Researcher: The target is a ferrous iron transporter FeoA-like domain-containing protein from Sphingobacteriaceae: MTMRAISQNKSISHLKKGEVATITGYVSNEVPLKVYEMGLLPGVVFTVKQQLPFNGPICIGIEGNPNFVALRKTEADLILIESLS

The starting binder is an antibody Fv: VH: QVQLQQSGPRLVRPSQTLSLTCAISGDSVSSSEVGWSWIRQSPSRGLEWLGRTYYKDGWKNDYAVSVKSRITVNPDTSRNQFTLQLNSVTPEDTALYYCARTSPPSPDSEGLPLTYWGQGTLVTVSS VL: QSALTQPASVSGSPGQSITISCTGTSSDIVLLDLVNWYQQHPDKAPKVLLYEVSQRPSGVSSRFSGSKSGNTASLTISGLQAEDQADYHCSSETIEETTVFGGGTKLTVL

Here is the predicted structure of the unmutated complex.
């Protein structure tokens, strides 16, 4: 079996406005409780709606949720994803 | 250290273009992670952010919806300044105009406080 | 018309505490976690008091504190002093990458 470069993990913070992704996991077990409470679980599909200037908060739209979720940089860094778009 | 010096006319006639300049010392208009904004203040509307320019993989602009069709904010790297142009002015554009600089206050910060302000230029739009 | 609503005026006596509110009129547009507060004395440009709700820049008195609950950010000034008499403005960022200000609050120290 060839070792693929699957160890290059991308987080929400690597995405640009308009990109669609699914959550695959977390960087560590020490993810803030609010991430879970906002419904940011593995398998969830979301779209990046905006990133505020100077690498500010990332606003995402979760599929099926009418409200936007704003993620601070430290939160976005912890949430691993796989790009769908 | 960072100082912003404004210049421009104080009287503009209706339908003309209001043009103001903000000269920068102690920083560069093209500095990364820095935004350069115009704000105006009037008794009826209070403080009103108009727009900004900043450099990130090329020059970017953000404009308030209320003026987006009439406003241009341009950097001038050779003179280390940025300008406001507001087209087709009316008496409603009479206000005290400020330029201002913002950047995140620390590497962990995501806020964009306007920390350095010019001295203000009162512009009257009248016949 | 402002996306952020402030009371037009507040007053207090020296030594008291007062609170100025800043309420988002559309919580899915304005990012209240990024609220800034400015103090403005007559004929002067605004000066940053707080950013990101509660963070104080170097040189700003600890008498100024900030909080957020629900759709409202608050500036609290404790130990009120005569020089605190000024206009106070809140501002924040929107999801459309714009900056918005509240209507401003005139603080009178009696």
């Amino acid at each position: 079996m060839t070792m693929r470069a699957i160890s290059q993990n991308k987080s929400i913070s690597h995405l640009k406005k308009g990109e669609v992704a699914t959550i695959t996991g977390y960087v560590s077990n020490e993810v803030p409780l609010k991430v879970y409470e906002m419904g940011l679980l593995p398998g969830v599909v979301f779209t990046v709606k905006q990133q505020l200037p100077f690498n500010g908060p990332i606003c995402i739209g979760i599929e099926g949720n009418p409200n936007f979720v704003a993620l601070r940089k430290t939160e976005a860094d912890l949430i691993l994803i796989e790009s769908l778009s | 250290q960072v100082q912003l010096q404004q210049s421009g006319p104080r009287l503009v006639r209706p339908s003309q273009t209001l043009s103001l300049t903000c000269a920068i010392s102690g920083d560069s208009v093209s500095s990364s992670e820095v935004g350069w904004s115009w704000i105006r203040q009037s008794p009826s509307r209070g403080l009103e952010w108009l727009g900004r320019t900043y450099y990130k993989d090329g020059w970017k602009n953000d404009y308030a919806v209320s003026v987006k069709s009439r406003i241009t904010v341009n950097p001038d790297t050779s003179r280390n300044q940025f300008t406001l142009q507001l087209n087709s002015v009316t008496p409603e554009d009479t206000a005290l105009y400020y330029c201002a600089r913002t950047s995140p206050p620390s590497p962990d910060s995501e806020g964009l406080p306007l920390t350095y302000w010019g001295q203000g230029t009162l512009v009257t739009v009248s016949s | 018309q402002s996306a952020l609503t402030q009371p037009a005026s507040v007053s207090g006596s020296p030594g008291q505490s007062i609170t100025i509110s800043c309420t988002g009129t559309s919580s899915d547009i304005v990012l209240l976690d990024l609220v800034n507060w400015y103090q403005q004395h007559p004929d002067k440009a605004p000066k940053v008091l707080l950013y990101e709700v509660s963070q104080r820049p170097s040189g700003v008195s600890s008498r100024f504190s900030g909080s957020k609950s629900g759709n409202t950010a608050s500036l609290t000034i404790s130990g009120l002093q005569a020089e605190d008499q000024a206009d106070y403005h809140c501002s924040s960022e929107t999801i459309e990458e714009t900056t918005v200000f509240g209507g401003g609050t005139k603080l009178t120290v009696l």

Where do they meet?

Modeller: All structures and binding effects here are predictions, not experimental findings. H: and L: mark the binder's heavy and light chains, each numbered sequentially, and target residues have no prefix. The heavy-chain loops gather around target loop residues P53 and F54 and reach R72 and K73. The light chain meets strand residues Q50, L52, P57 and C59, along with F68 and R72.

Researcher: Take H:P107E/H:E110D, in CDR-H3. The H:P107 backbone hydrogen-bonds to K73. H:E110 lies against G56, P57, R72 and K73, forming a salt bridge with R72 and a hydrogen bond to the K73 backbone. How does binding shift, if at all?

Modeller: Predicted binding shifts downward, so the start remains the parent, the best design so far. No reliable pose emerges. Losing proline may loosen the loop, but the two effects are not separated.

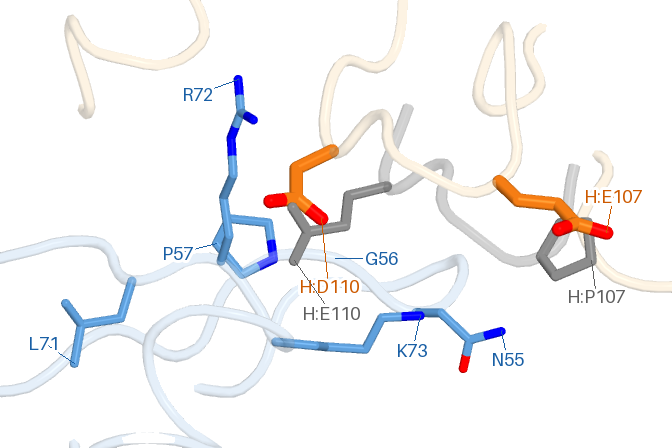
H:P107E/H:E110D beside target N55, P57, R72 and K73, with old side chains gray, new ones orange and target residues blue. In every panel, a dashed line is a polar contact in that particular model; the text goes by what most predictions agree on, which may be fewer bonds.

Researcher: Another candidate pairs that shortening of the R72 partner with a change to L:T94, which grazes L52 from CDR-L3. Does H:E110D/L:T94V help or hurt?

Modeller: Neither, by prediction, and the parent stays. H:D110 keeps only P57 and the R72 salt bridge, while L:V94 grazes Q50. Elsewhere, H:R52 gains P53, L:I29 gains F68 and the L:E96 backbone bonds to Q50, but L:E52 loses its R72 salt bridge and L:E97 leaves P53. These changes may cancel.

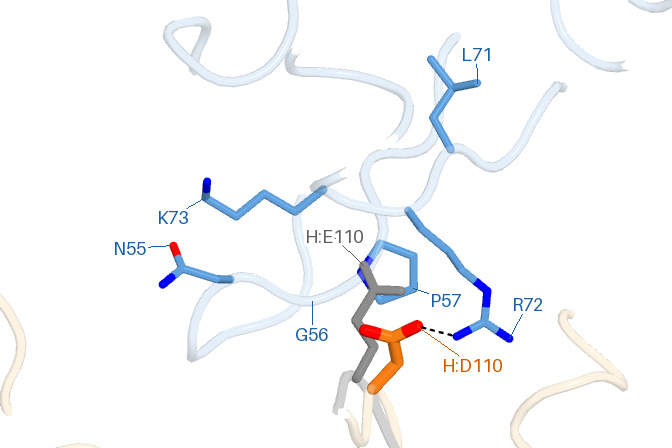
H:E110D beside target G56, P57, R72 and K73.

Researcher: L:E96 in CDR-L3 only brushes Q50. Where does L:E96D land relative to the parent?

Modeller: Below it in predicted binding, with no dependable placement on the target. Aspartate keeps the charge on a shorter side chain and might alter the loop's shape. The faint original contact does not explain the loss.

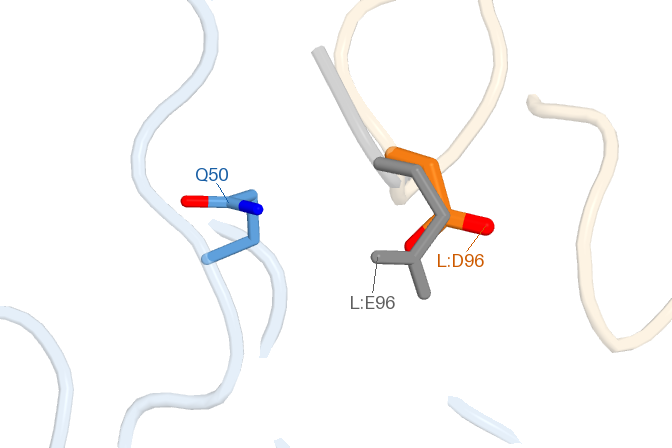
L:E96D beside target Q50.

Researcher: H:R52 in CDR-H2 just reaches P53, and H:P104 in CDR-H3 rests against F54. Would H:R52F/H:P104L hurt how the binder sticks?

Modeller: Yes, it is predicted to hurt badly, and the binding geometry becomes uncertain. Removing a charge and a rigid proline could disturb the surface that receives F54, though neither substitution can take the blame alone.

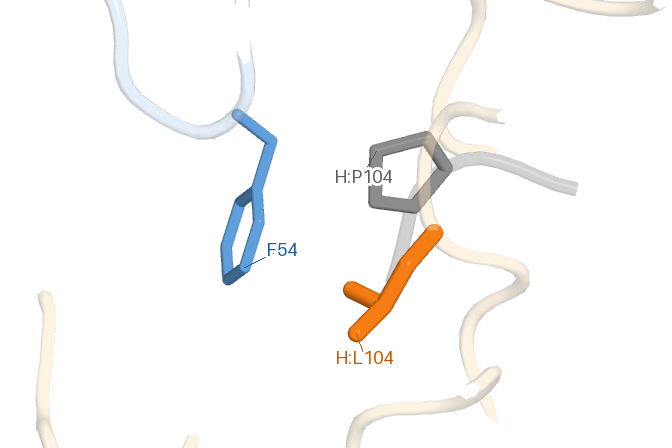
H:P104L beside target F54.

Researcher: H:E33S/H:E110S replaces the CDR-H1 glutamate lying against F54 and the CDR-H3 glutamate paired with R72. Does it undermine what the parent does well?

Modeller: No, it is expected to keep pace, though it is not carried forward. H:S33 merely skims F54, and H:S110 skims P57 and R72 without a salt bridge. This suggests that neither glutamate is essential, unless one substitution compensates for the other. Exposed salt bridges often contribute little because water competes for both charges.

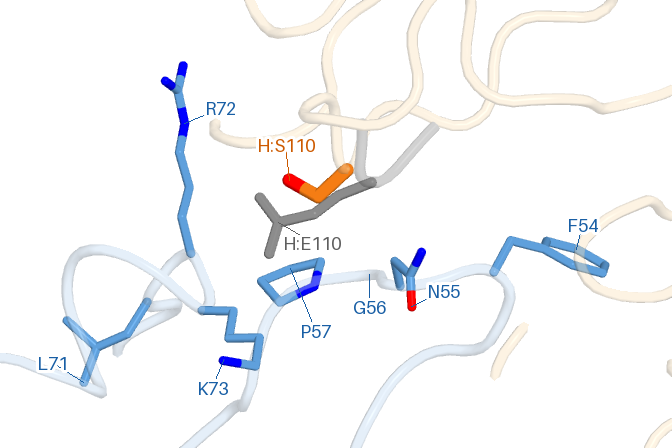
H:E110S beside target F54, P57, R72 and K73.

Researcher: H:Y54 in CDR-H2 sits against target P53 and F54. H:Y54L/H:E110Q removes its ring and neutralizes the heavy-chain partner of R72. Which way, if any, does binding shift?

Modeller: Downward, in the prediction, with no pose firm enough to read contacts from. Since other candidates tolerate changes at H:E110, the lost tyrosine is the likelier cause, but this pair cannot establish that.

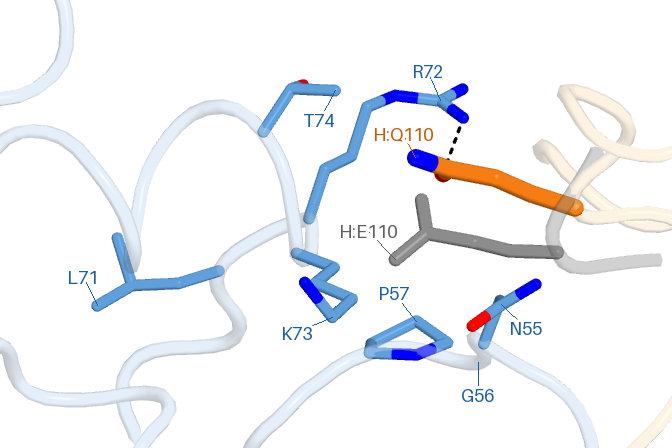
H:E110Q beside target P57, R72, K73 and T74.

Researcher: H:R52L changes only the arginine at the edge of P53. Does it help or hurt?

Modeller: It hurts predicted binding and leaves the pose unresolved. Both candidates with a hydrophobic residue here fall behind, so arginine's charge or reach may matter more than its light contact suggests.

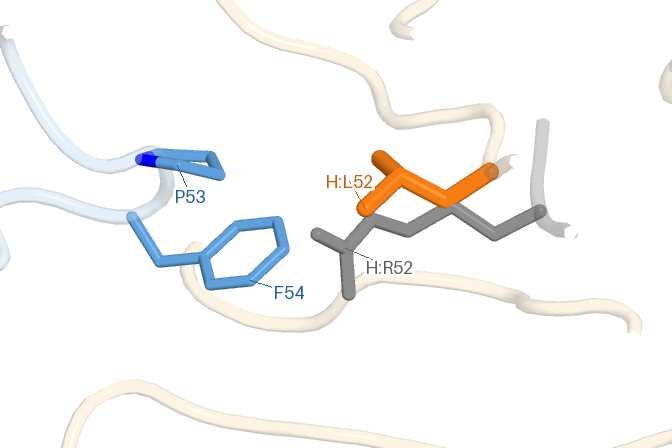
H:R52L beside target P53 and F54.

Researcher: H:P104 meets F54, while L:L31 in CDR-L1 nestles against L52 and C59. Where does H:P104A/L:L31T land against the parent?

Modeller: Below it, as modelled, without a trustworthy pose. Both substitutions take nonpolar surface away from hydrophobic parts of the target, so either could be responsible.

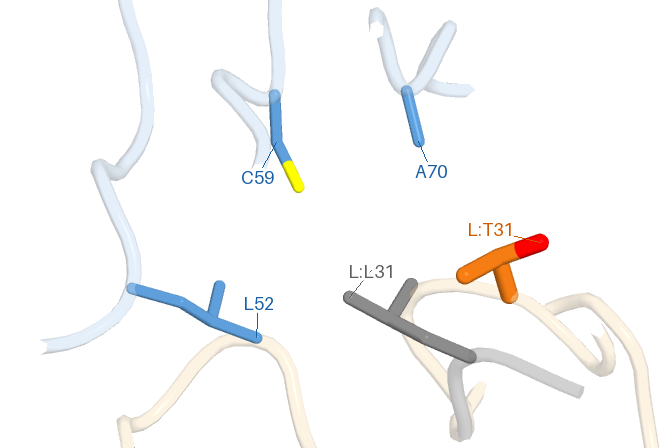
L:L31T laid onto the parent's pose, beside target L52, C59 and A70.

Researcher: L:D33 in CDR-L1 has no consistent target contact, and L:E97 in CDR-L3 leans on Q50 and P53. Would L:D33S/L:E97V hurt binding?

Modeller: No, it is predicted to help greatly, and this candidate becomes the parent. L:V97 keeps Q50 and P53, while L:S33 still has no regular partner. L:L31 gains F68, and H:E110 stops packing against K73. Valine may suit the nonpolar P53 ring better than a charged group does, but removing the L:D33 charge could also contribute.

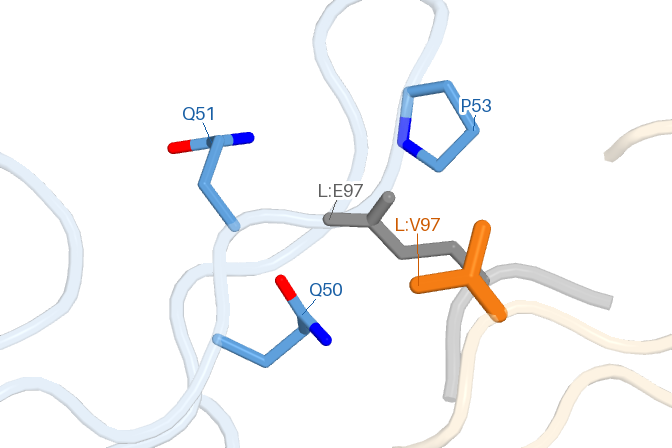
L:E97V beside target Q50, Q51 and P53.

Researcher: H:L112 in CDR-H3 presses against F54. Does H:L112S undermine this parent?

Modeller: No, it builds on it in the prediction and is carried forward. Serine still contacts F54, which now also meets H:R52 and H:T102, and the H:P107 backbone bonds to N55. H:E110 loses G56 and its K73 hydrogen bond, and L:L31 loses C59. The smaller side chain probably lets F54 settle more closely among the heavy-chain loops.

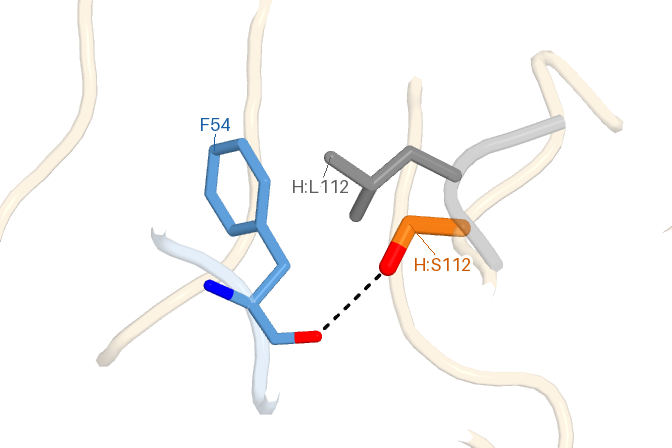
H:L112S beside target F54.

Researcher: H:V34 in CDR-H1 hardly reaches F54, while H:Y54 lies against P53 and F54. How does binding shift, if at all, with H:V34L/H:Y54I?

Modeller: Computed binding shifts downward, so the parent stays. Both new residues keep their predecessors' partners, and H:E110 regains its bond to the K73 backbone. However, H:P104 loses F54 and H:P107 loses its N55 bond, suggesting a poorer fit of CDR-H3 around that target loop.

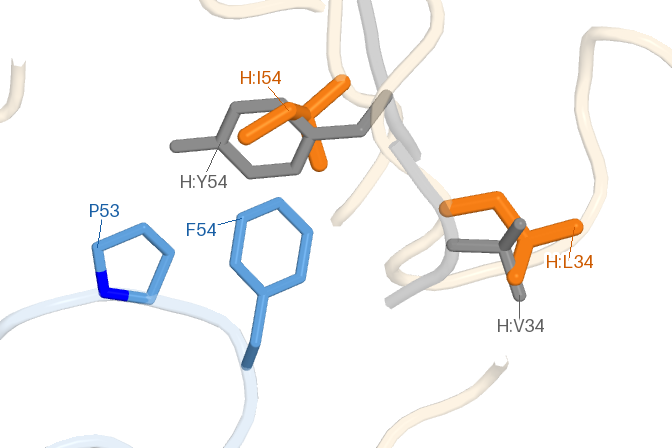
H:V34L/H:Y54I beside target P53 and F54.

Researcher: In this parent, H:E33 only skims F54 and N55, and L:V97 contacts Q50 and P53. Does H:E33M/L:V97L help or hurt?

Modeller: It helps, by prediction, and becomes the parent. H:M33 packs against F54 and N55, and L:L97 against Q50 and L52. L:L31 recovers C59, L:E93 meets L52 and L:I95 reaches K49. The new nonpolar side chains plausibly fill space on both sides of the interface, although their shares of the gain are unknown.

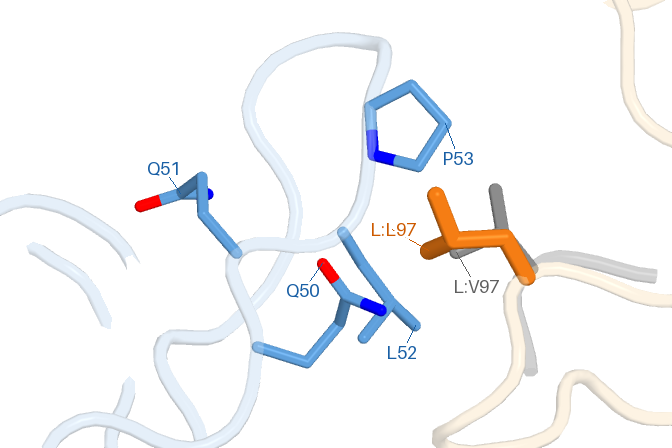
L:V97L beside target Q50, Q51, L52 and P53.

Researcher: H:V34 grazes F54, and L:I29 in CDR-L1 grazes F68. Where does the bulkier H:V34M/L:I29W land?

Modeller: Below the parent in predicted binding. Both contacts stay marginal, so they do not explain the drop. The extra bulk may crowd the binder's own loops.

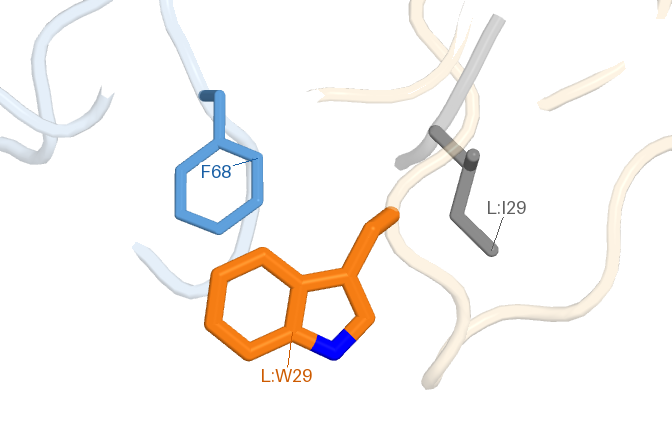
L:I29W beside target F68.

Researcher: H:M33 rests against F54 and N55. Would H:M33L hurt how the binder sticks?

Modeller: No, no real effect is expected, and methionine stays. Leucine reaches the same residues, suggesting that nonpolar bulk serves here without any special need for sulfur.

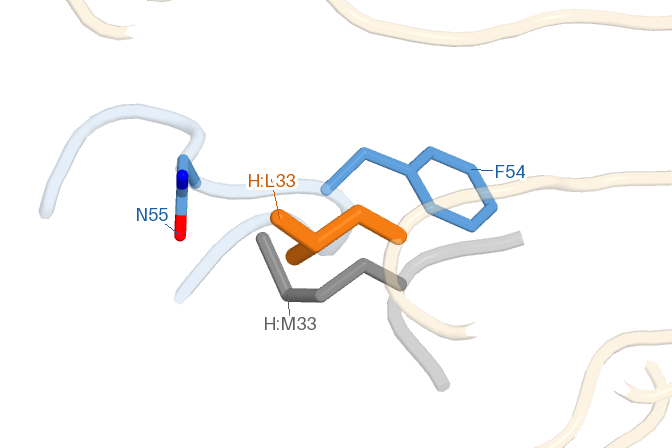
H:M33L beside target F54 and N55.

Researcher: L:D28 in CDR-L1 lightly touches N67 and F68. Does L:D28S undermine what the parent does well?

Modeller: Yes, it undermines predicted binding and is not kept. Serine hydrogen-bonds to the P66 backbone, but L:L31 loses F68. The new bond may hold the loop in a position that sacrifices more useful hydrophobic packing.

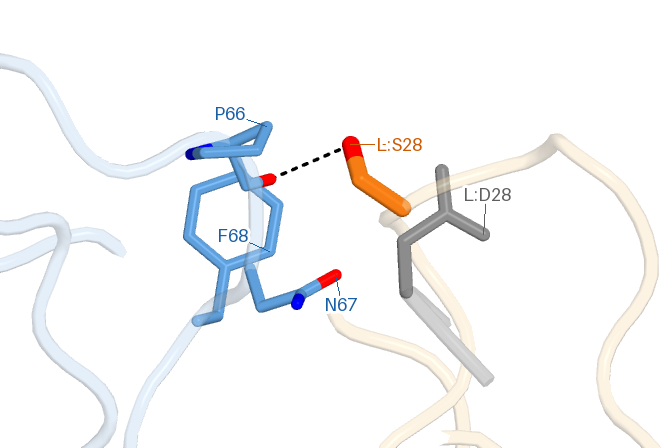
L:D28S beside target P66, N67 and F68.

Researcher: H:Y54 still lies against P53 and F54. How does binding shift, if at all, with H:Y54I alone?

Modeller: It shifts far downward in the prediction. Isoleucine retains both partners, but H:P104 loses F54 and L:I95 loses K49. Here the loss belongs to this substitution alone. The flat tyrosine ring probably seats the target loop in a way that an aliphatic side chain cannot, consistent with the earlier leucine and isoleucine candidates.

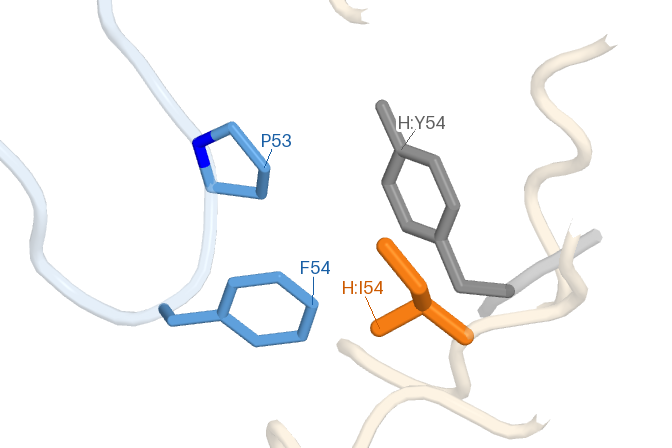
H:Y54I beside target P53 and F54.

Researcher: Which candidate is best overall?

Modeller: The one carrying H:E33M/H:L112S/L:D33S/L:E97L, which is predicted to bind far better than the start and has a confidently modelled interface: VH: QVQLQQSGPRLVRPSQTLSLTCAISGDSVSSSMVGWSWIRQSPSRGLEWLGRTYYKDGWKNDYAVSVKSRITVNPDTSRNQFTLQLNSVTPEDTALYYCARTSPPSPDSEGSPLTYWGQGTLVTVSS VL: QSALTQPASVSGSPGQSITISCTGTSSDIVLLSLVNWYQQHPDKAPKVLLYEVSQRPSGVSSRFSGSKSGNTASLTISGLQAEDQADYHCSSETIELTTVFGGGTKLTVL

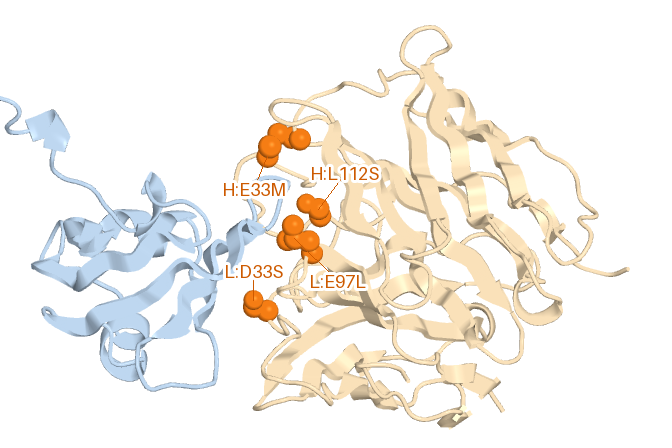
The whole final complex, with the target pale blue, the binder pale orange and side chains that differ from the start as orange spheres.

Researcher: What does this target want from a binder?

Modeller: The predictions favor a fitted pocket around target F54: aromatic H:Y54, a small residue such as H:S112, and methionine or leucine at H:33, with H:R52, H:T102 and H:P104 retained. On the light chain, they favor aliphatic side chains. L:L31 covers L52, C59, F68 and A70, L:L34 meets P57, and L:L97 meets Q50 and L52. L:I95 spans K49, Q50, C59 and F68, with a backbone hydrogen bond to Q50. Acidic H:E110 and L:E52 pair with R72, although each salt bridge disappears in a candidate that holds level.

The predictions argue against an aliphatic replacement for H:Y54, a hydrophobic one for H:R52, and shortening L:E96 or swapping L:D28 for serine. Less certainly, because the substitutions come in pairs, they disfavor replacing H:P104, H:P107 or L:L31 and adding bulk at H:V34 or L:I29.